User: Which surface of the target, a DUF4254 domain-containing protein from Nocardia, does this 94-residue minibinder cover?

Target: MSAPTIGVLPTAPQLLSAFQGRRFEDRELLRSAHALAELHARRAQLADAHLLAEIDCRRSELVDDIDEWIAHEVPVHRPDAALHTESLGAVVDRMARSWVDANQAIDSAGPRSDTTHKHWYHLAELVDGYTDLVTDVAGGRRRLPGR

Starting binder: MSLKEELKKKALEVAKKVIEEEKEEAKEEGLDVDYLVLMLIVRANGKVFPLLFEKKDDEIDLVPDSADEEDLEPVIEEIENGNVINIVYPVRKN

Structure prediction before any mutation:
């Protein structure tokens, strides 16, 4: 039986919809997730170091925005819960990159290539890890890093 | 019928339903869809199994997966129970 401290953190499907730019709830975390995916897609098409640095700066701001939101909206009910050492903003950023890589592999190599399989397996692993993390945070078994 | 053939059959049944639902949503959003790429993500045995499909015209084709033999029955069971996360990637017409 799980304790429902639910609705604060999005589910993996909600994140994936946001990464796609499909219809998603207008919440700060999901808006930031969508923006991260767009930045990763744009980053993949650029070679100019100044533009890449600008994109990376914007990504860092979005990660910080997510982590700030977490610090204010996701209470730590059990201070002795196991600490997850990567911030949730960093987790979402890695997932957004993985999403972009997986879709670009479809576009470039098709769904049957080893490259596409590698990227989609990686995405699936990140989806699984995110789902476990938010479930454990909601259940009080894990806590996210503070500011 | 082998377990891999059973997995394919069960996964295709789910994929067809998801694709029909996506066609309705895309129509409501005003998207002019050319073809679809679908991933079903199944959790079983503490692992995650991506099942990739491509829908062109009237054909839905499952991209081969790499599930180990020992995982096939649990994956099939999760699919039958509807414990599947789906991602649909509609490729739009130009």
């Amino acid at each position: 039986m799980s304790a429902p401290t639910i609705g604060v953190l999005p589910t993996a499907p909600q994140l994936l919809s946001a990464f796609q730019g499909r219809r998603f709830e207008d919440r700060e975390l999901l808006r930031s997730a969508h923006a991260l995916a767009e930045l990763h897609a744009r980053r993949a098409q650029l070679a100019d170091a100044h533009l890449l640095a600008e994109i990376d700066c914007r990504r860092s701001e979005l990660v910080d925005d997510i982590d700030e939101w977490i610090a204010h909206e996701v209470p730590v009910h059990r201070p002795d819960a196991a600490l997850h050492t990567e911030s949730l903003g960093a987790v979402v950023d890695r997932m957004a990159r993985s999403w972009v890589d997986a879709n670009q592999a479809i576009d470039s190599a098709g769904p049957r290539s080893d490259t596409t399989h590698k990227h989609w397996y990686h995405l699936a692993e990140l989806v699984d890890g995110y789902t476990d993390l938010v479930t454990d945070v909601a259940g009080g078994r894990r806590r996210l890093p503070g500011r | 019928m082998s377990l891999k053939e059973e997995l394919k059959k069960k996964a295709l049944e789910v994929a067809k339903k998801v694709i029909e639902e996506e066609k309705e949503e895309a129509k409501e959003e005003g998207l002019d869809v050319d073809y679809l790429v679908l991933m079903l993500i199944v959790r079983a045995n503490g692992k995650v199994f991506p099942l990739l499909f491509e829908k062109k015209d009237d054909e839905i084709d499952l991209v081969p997966d790499s599930a180990d033999e020992e995982d096939l029955e649990p994956v099939i069971e999760e699919i039958e129970n509807g414990n599947v996360i789906n991602i649909v990637y509609p490729v739009r017409k130009n």

Expert: It covers a mostly helical face with nonpolar, aromatic and acidic side chains, along with loops bearing arginines. The binder lays its four strands across this face, and its first helix reaches one of the loops. All structures and binding outcomes here are computed, not measured. Each variant is compared with the template, meaning the best design so far.

User: What does I41→K do to binding strength?

Expert: Predicted binding falls sharply. In the template, I41 on the binder's first strand rests against the target's V127. With lysine there, no reliable bound arrangement emerges, plausibly because burying a charge against a nonpolar side chain is costly. The starting design remains the template.

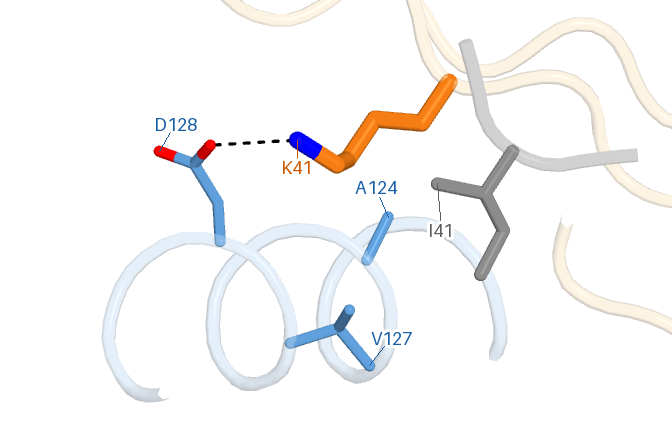
I41→K near target A124, V127 and D128, with the old side chain gray, the new one orange and target residues blue. Throughout, dashed lines are the polar contacts of just the one model drawn; the text follows the consensus of the predictions, so the two can differ.

User: True or false: the E54→Y variant binds less tightly than the template.

Expert: False; it is predicted to bind more tightly. Both side chains at this second-strand position touch target P111, but an aromatic ring probably suits proline's nonpolar ring better than a carboxylate does. Elsewhere, binder M39 and I87 gain contacts with target A124 and V127 respectively, and binder Y89 gains a hydrogen bond to target N103. This variant becomes the template.

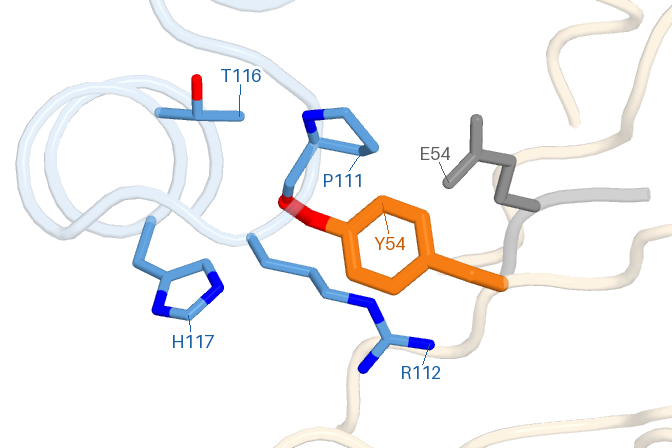
E54→Y beside target P111, R112, T116 and H117.

User: True or false: Y54→F/V88→F makes this a weaker binder.

Expert: False, the modelled binding is stronger. Without the hydroxyl, binder F54 keeps target P111 and also reaches I106, a nonpolar pairing that suits phenylalanine. On the fourth strand, binder position 88 hydrogen-bonds to target Q20 through its backbone both before and after. Neither mutation can be credited alone, and both carry forward into the template.

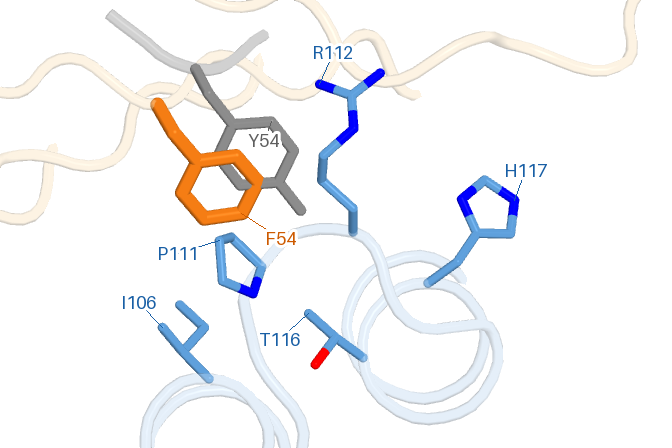
Y54→F among target I106, P111, R112 and H117.

User: Imagine the template with only V48→E changed. How would its affinity compare?

Expert: Its expected affinity is much lower. V48, on the binder's second strand, lies against target A124 and D128. With glutamate, the binder shifts, and the new side chain meets target P13 and T131, hydrogen-bonding to the latter. Repulsion from the acidic D128 may drive that move. Valine stays.

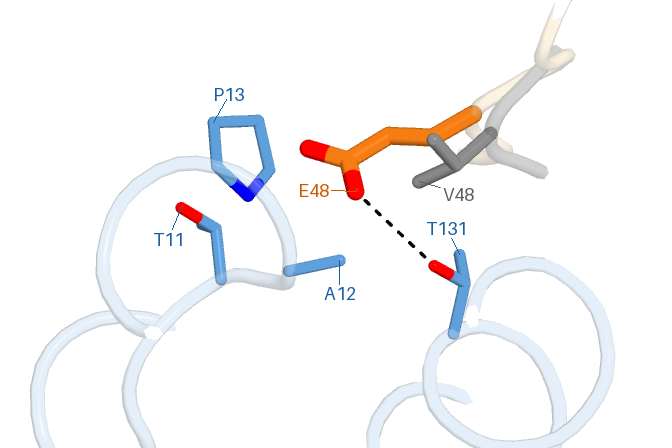
V48→E near target P13 and T131, with the old binder laid onto the new pose.

User: How does E25→Y affect binding strength?

Expert: Computed binding drops steeply, so the template stands. E25, on the binder's first helix, only grazes target R22, whereas tyrosine lies against it. Binder E29 loses its salt bridge to that arginine while binder E22 gains one. The ring may disturb the charge pairing around this loop, though the contacts leave the cause uncertain.

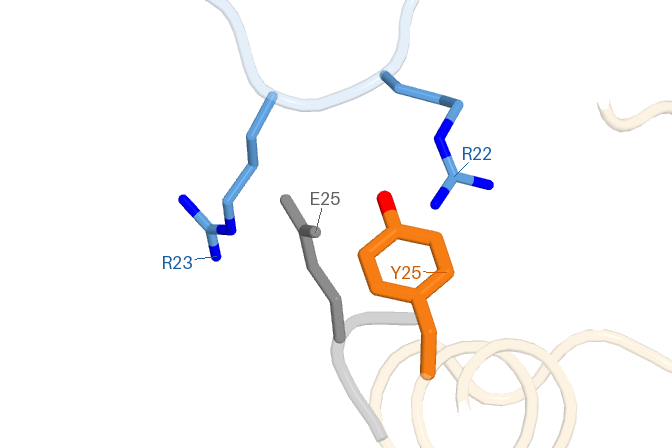
E25→Y beside target R22 and R23.

User: Is it true that the F88→H variant binds less tightly?

Expert: Yes, it is predicted to bind less tightly, and F88 is kept. The backbone hydrogen bond to target Q20 survives the swap to a smaller, more polar ring. Neighboring binder Y89 loses contact with target W120, which may matter more than the salt bridges that binder E22 and E25 gain with target R22.

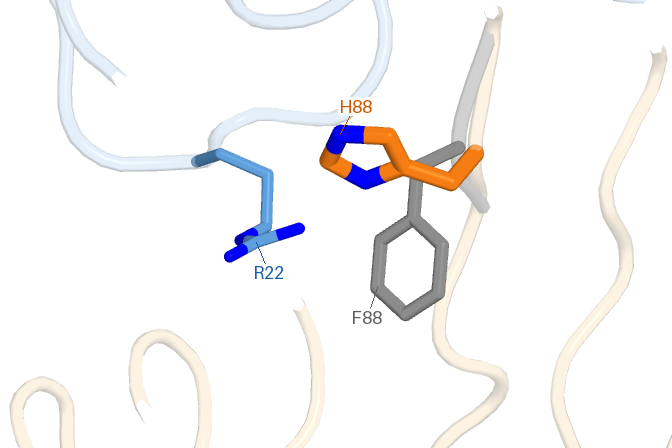
F88→H near target R22.

User: Does E29→Q/Y35→F make the binder weaker?

Expert: Yes, far weaker in the prediction. In the template, E29 on the binder's first helix forms a salt bridge with target R22 and leans on R23, while binder Y35 on the first strand touches target I106. The variant removes a charge and a hydroxyl, and cannot be placed on the target with confidence. Either loss could be responsible, and neither mutation is kept.

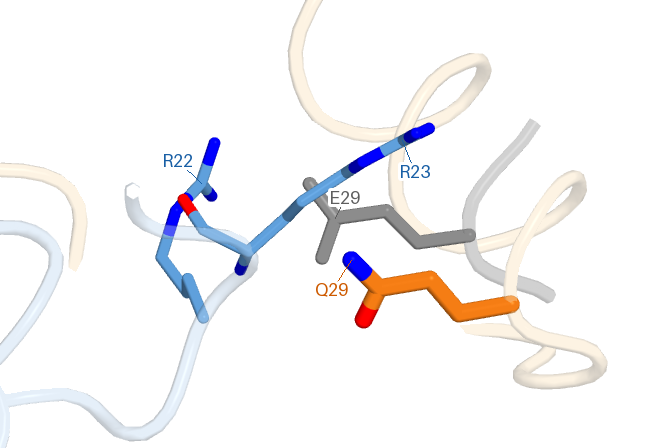
E29→Q beside target R22 and R23.

User: Suppose the only difference is F54→E/Y89→K. How does affinity compare?

Expert: Modelled affinity is far below that of the template, which stays. Binder position 54 trades its nonpolar contacts with target I106 and P111 for a salt bridge to R112 and a hydrogen bond to H117. On the fourth strand, binder Y89 nestles among target Q20, W99, N103 and W120 and hydrogen-bonds to N103; lysine merely touches N103. The new polar contacts apparently cannot make up for removing both rings.

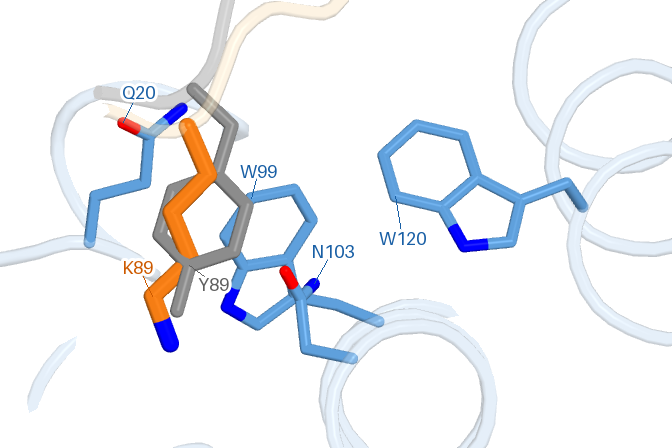
Y89→K among target Q20, W99, N103 and W120.

User: What is the impact of N86→S/Y89→L?

Expert: Predicted binding decreases greatly, and the pair is dropped. On the binder's fourth strand, N86 only brushes target P13, and serine makes no lasting contact. Leucine at 89 retains only target W120 and has no hydroxyl to offer N103. Binder I85 also lets go of target P13, V127 and T131. Losing tyrosine seems the likelier cause, but this variant does not isolate it.

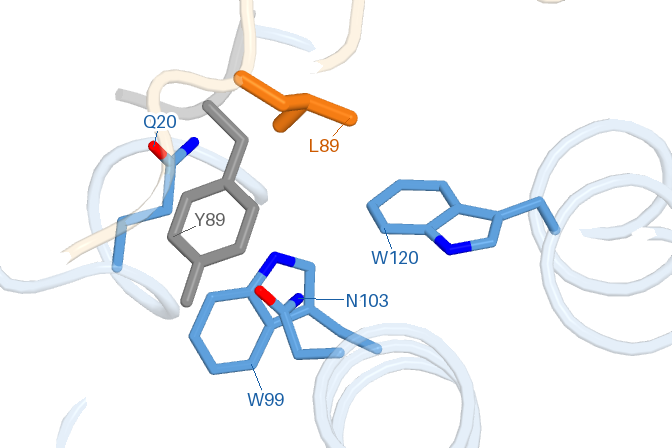
Y89→L with target Q20, W99, N103 and W120.

User: True or false: the I87→Q variant holds the target less tightly.

Expert: True, by a wide computed margin. I87 on the binder's fourth strand sits in a nonpolar patch formed by target P13, L16 and V127. Glutamine keeps only L16, and nearby binder I85 again loses its packing. A polar amide seems poorly suited to this patch, so isoleucine remains.

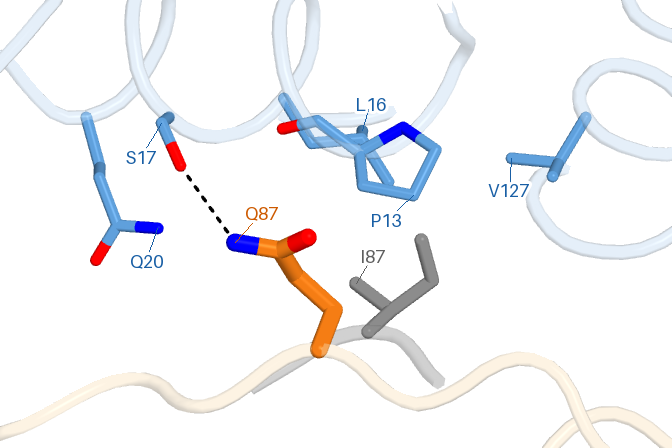
I87→Q among target P13, L16, Q20 and V127.

User: True or false: V48→I weakens the binder.

Expert: False; its predicted binding barely shifts. Isoleucine keeps valine's contacts with target A124 and D128 and adds E125. This second-strand site appears to accept a slightly larger nonpolar side chain without rewarding it, so the template keeps V48.

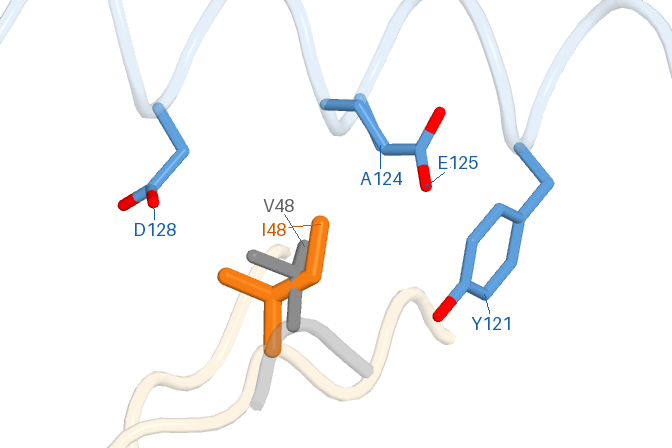
V48→I beside target A124, E125 and D128.

User: Picture the template carrying M39→G/Y89→L. Where would its affinity stand?

Expert: Much lower, by prediction. M39 on the binder's first strand spans target W120, L123 and A124, while glycine scarcely reaches W120. Leucine at binder position 89 touches only target N103 this time. Both mutations strip away packing surface, and glycine may also loosen the strand, but their shares cannot be separated. Neither carries forward.

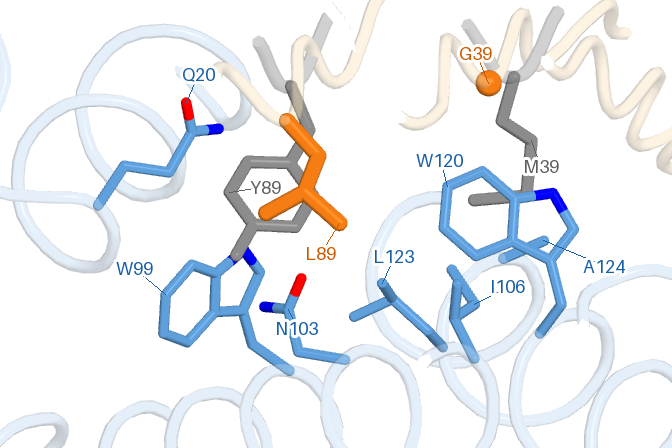
M39→G/Y89→L with target W99, N103, W120, L123 and A124.

User: What effect does E22→D have on binding strength?

Expert: Modelled binding decreases sharply, so E22 stays. This glutamate on the binder's first helix hardly meets target R22, while the shorter aspartate forms a salt bridge with it. Packing rearranges elsewhere, with binder M39 leaving target L123 and binder I87 reaching target W120. The contacts do not readily explain the drop, though aspartate's lower preference for helices might contribute.

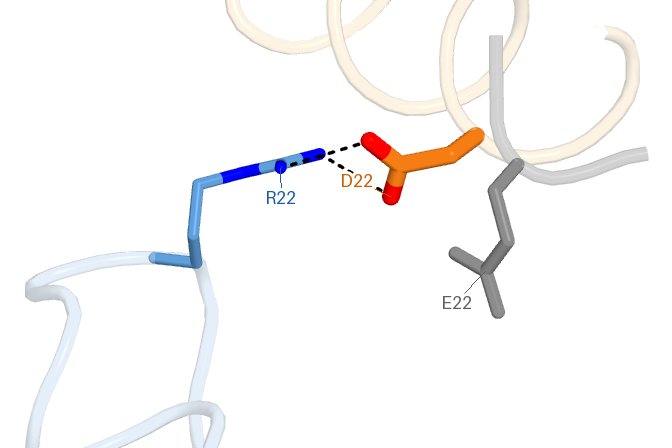
Binder E22→D beside target R22.

User: Does the R43→E variant bind less tightly than the template?

Expert: Yes, it is expected to bind far less tightly. R43 on the binder's first strand forms salt bridges with target D128 and D132. Reversing the charge leaves no dependable model of the complex, most likely because an acid now faces acids. The arginine is retained.

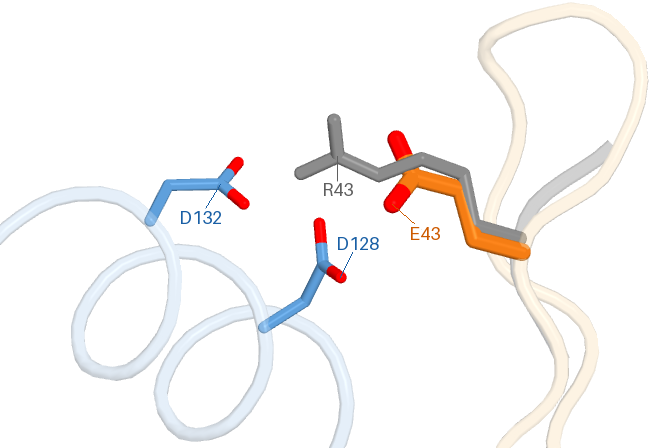
R43→E facing target D128 and D132.

User: Is it true that L31→Y makes a weaker binder?

Expert: Yes, a much weaker one as computed. L31, in a binder loop, skims target R22, and the bulkier tyrosine finds no stable contact. Among other shifts, binder E22 replaces E29 as the salt-bridge partner of target R22, and binder I85 leaves target T131. The effect may be indirect, since the local contacts explain little. The template is unchanged.

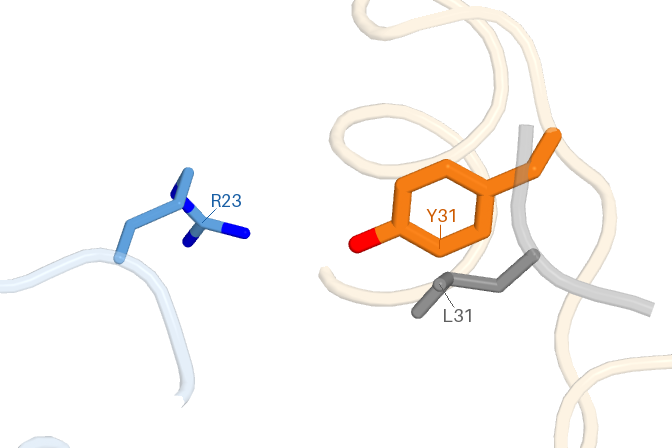
L31→Y near target R23, with the old binder laid onto the new pose.

User: Imagine a version that differs only by P64→Y. How would its affinity compare?

Expert: Its predicted affinity is higher. P64 on the binder's third strand is almost out of reach of target H117, whereas tyrosine settles against both H117 and Y121. Binder V63 also gains contacts with target P111 and R112, and binder V37 with target I106. Packing between rings probably helps, and removing proline may let the strand sit more naturally. This variant becomes the template.

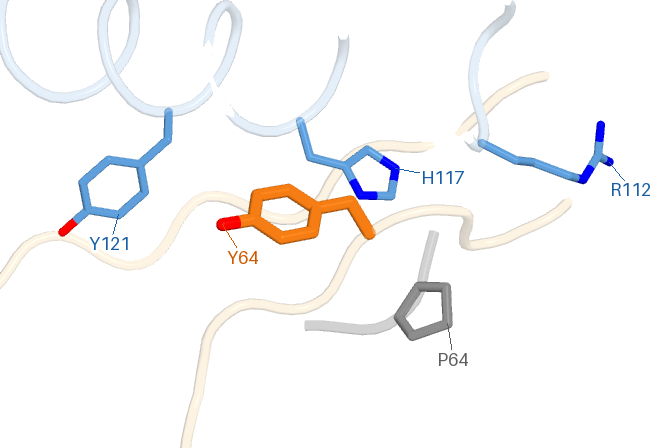
P64→Y beside target R112, H117 and Y121.

User: How does I85→W/I87→E change binding strength?

Expert: Computed binding decreases. Between them, these fourth-strand isoleucines cover target P13, L16, V127 and T131. Tryptophan makes no persistent contact, glutamate keeps only L16, and binder Y89 loses its hold on target N103. Excess bulk, a charge in a nonpolar patch, or both could be at fault. The isoleucines stay.

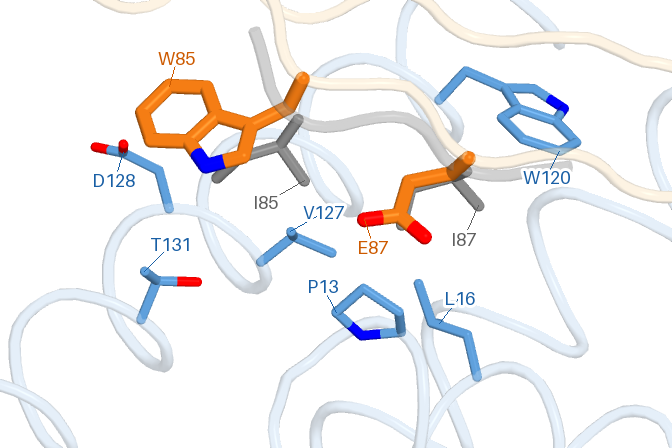
I85→W/I87→E among target P13, L16, V127 and T131.

User: True or false: the V63→Y variant binds less tightly than the template.

Expert: True, far less tightly in the model. V63 on the binder's third strand fits against target P111 and R112, and its backbone hydrogen-bonds to H117. Tyrosine gives these up to lie against H117, while binder Y64 loses contact with that histidine. The larger ring seems to displace its neighbor, and valine is kept.

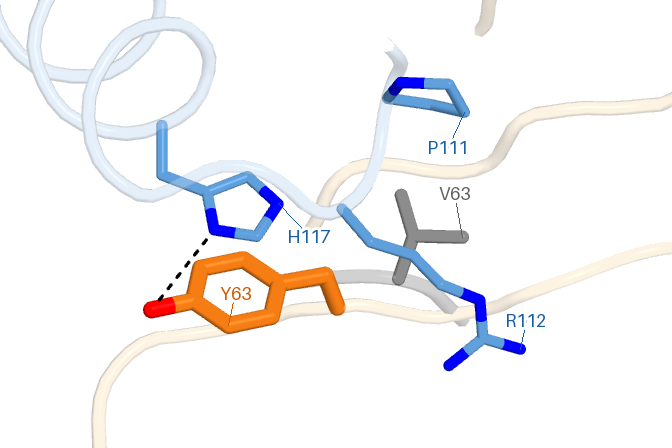
V63→Y near target P111, R112 and H117.

User: Which design comes out best overall?

Expert: The one carrying E54→F/P64→Y/V88→F relative to the start. It is predicted to bind far better than the starting design, with a confidently modelled interface.

Final binder: MSLKEELKKKALEVAKKVIEEEKEEAKEEGLDVDYLVLMLIVRANGKVFPLLFFKKDDEIDLVYDSADEEDLEPVIEEIENGNVINIFYPVRKN

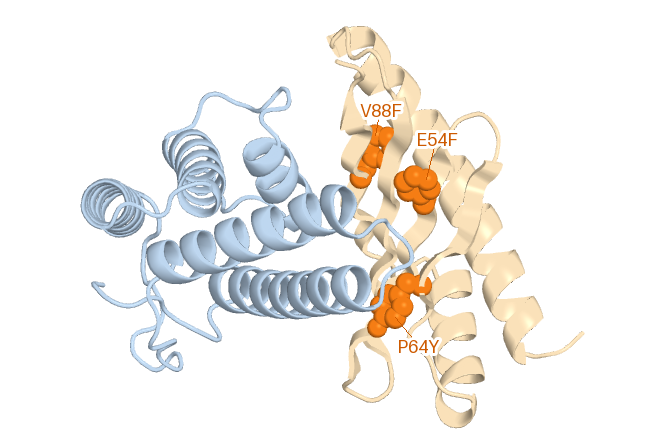
The whole final complex, with the target pale blue, the binder pale orange and side chains that differ from the start as orange spheres.

User: What does this target want from a binder?

Expert: The predictions favor a nonpolar sheet face against its helices. Binder I41 and I87, alongside M39 and I85, cover the target surface around P13, L16, W120, A124 and V127. Binder position 48 takes valine or isoleucine, and position 63 does better with compact valine than with tyrosine.

They also favor aromatic rings at particular binder sites: 54 against target P111, and 64 against target H117 and Y121. Binder Y89, beside target W99, N103 and W120, looks valuable too, although it is only ever replaced together with another residue. At binder position 88, phenylalanine fares better than histidine.

Around this core, the favored charges complement the target's: binder R43 faces target D128 and D132, and glutamates on the binder's first helix face target R22 and R23. The predictions argue against charged or polar side chains in the nonpolar core, acids near target D128, aspartate at binder position 22, and tyrosine at binder positions 25, 31 or 63.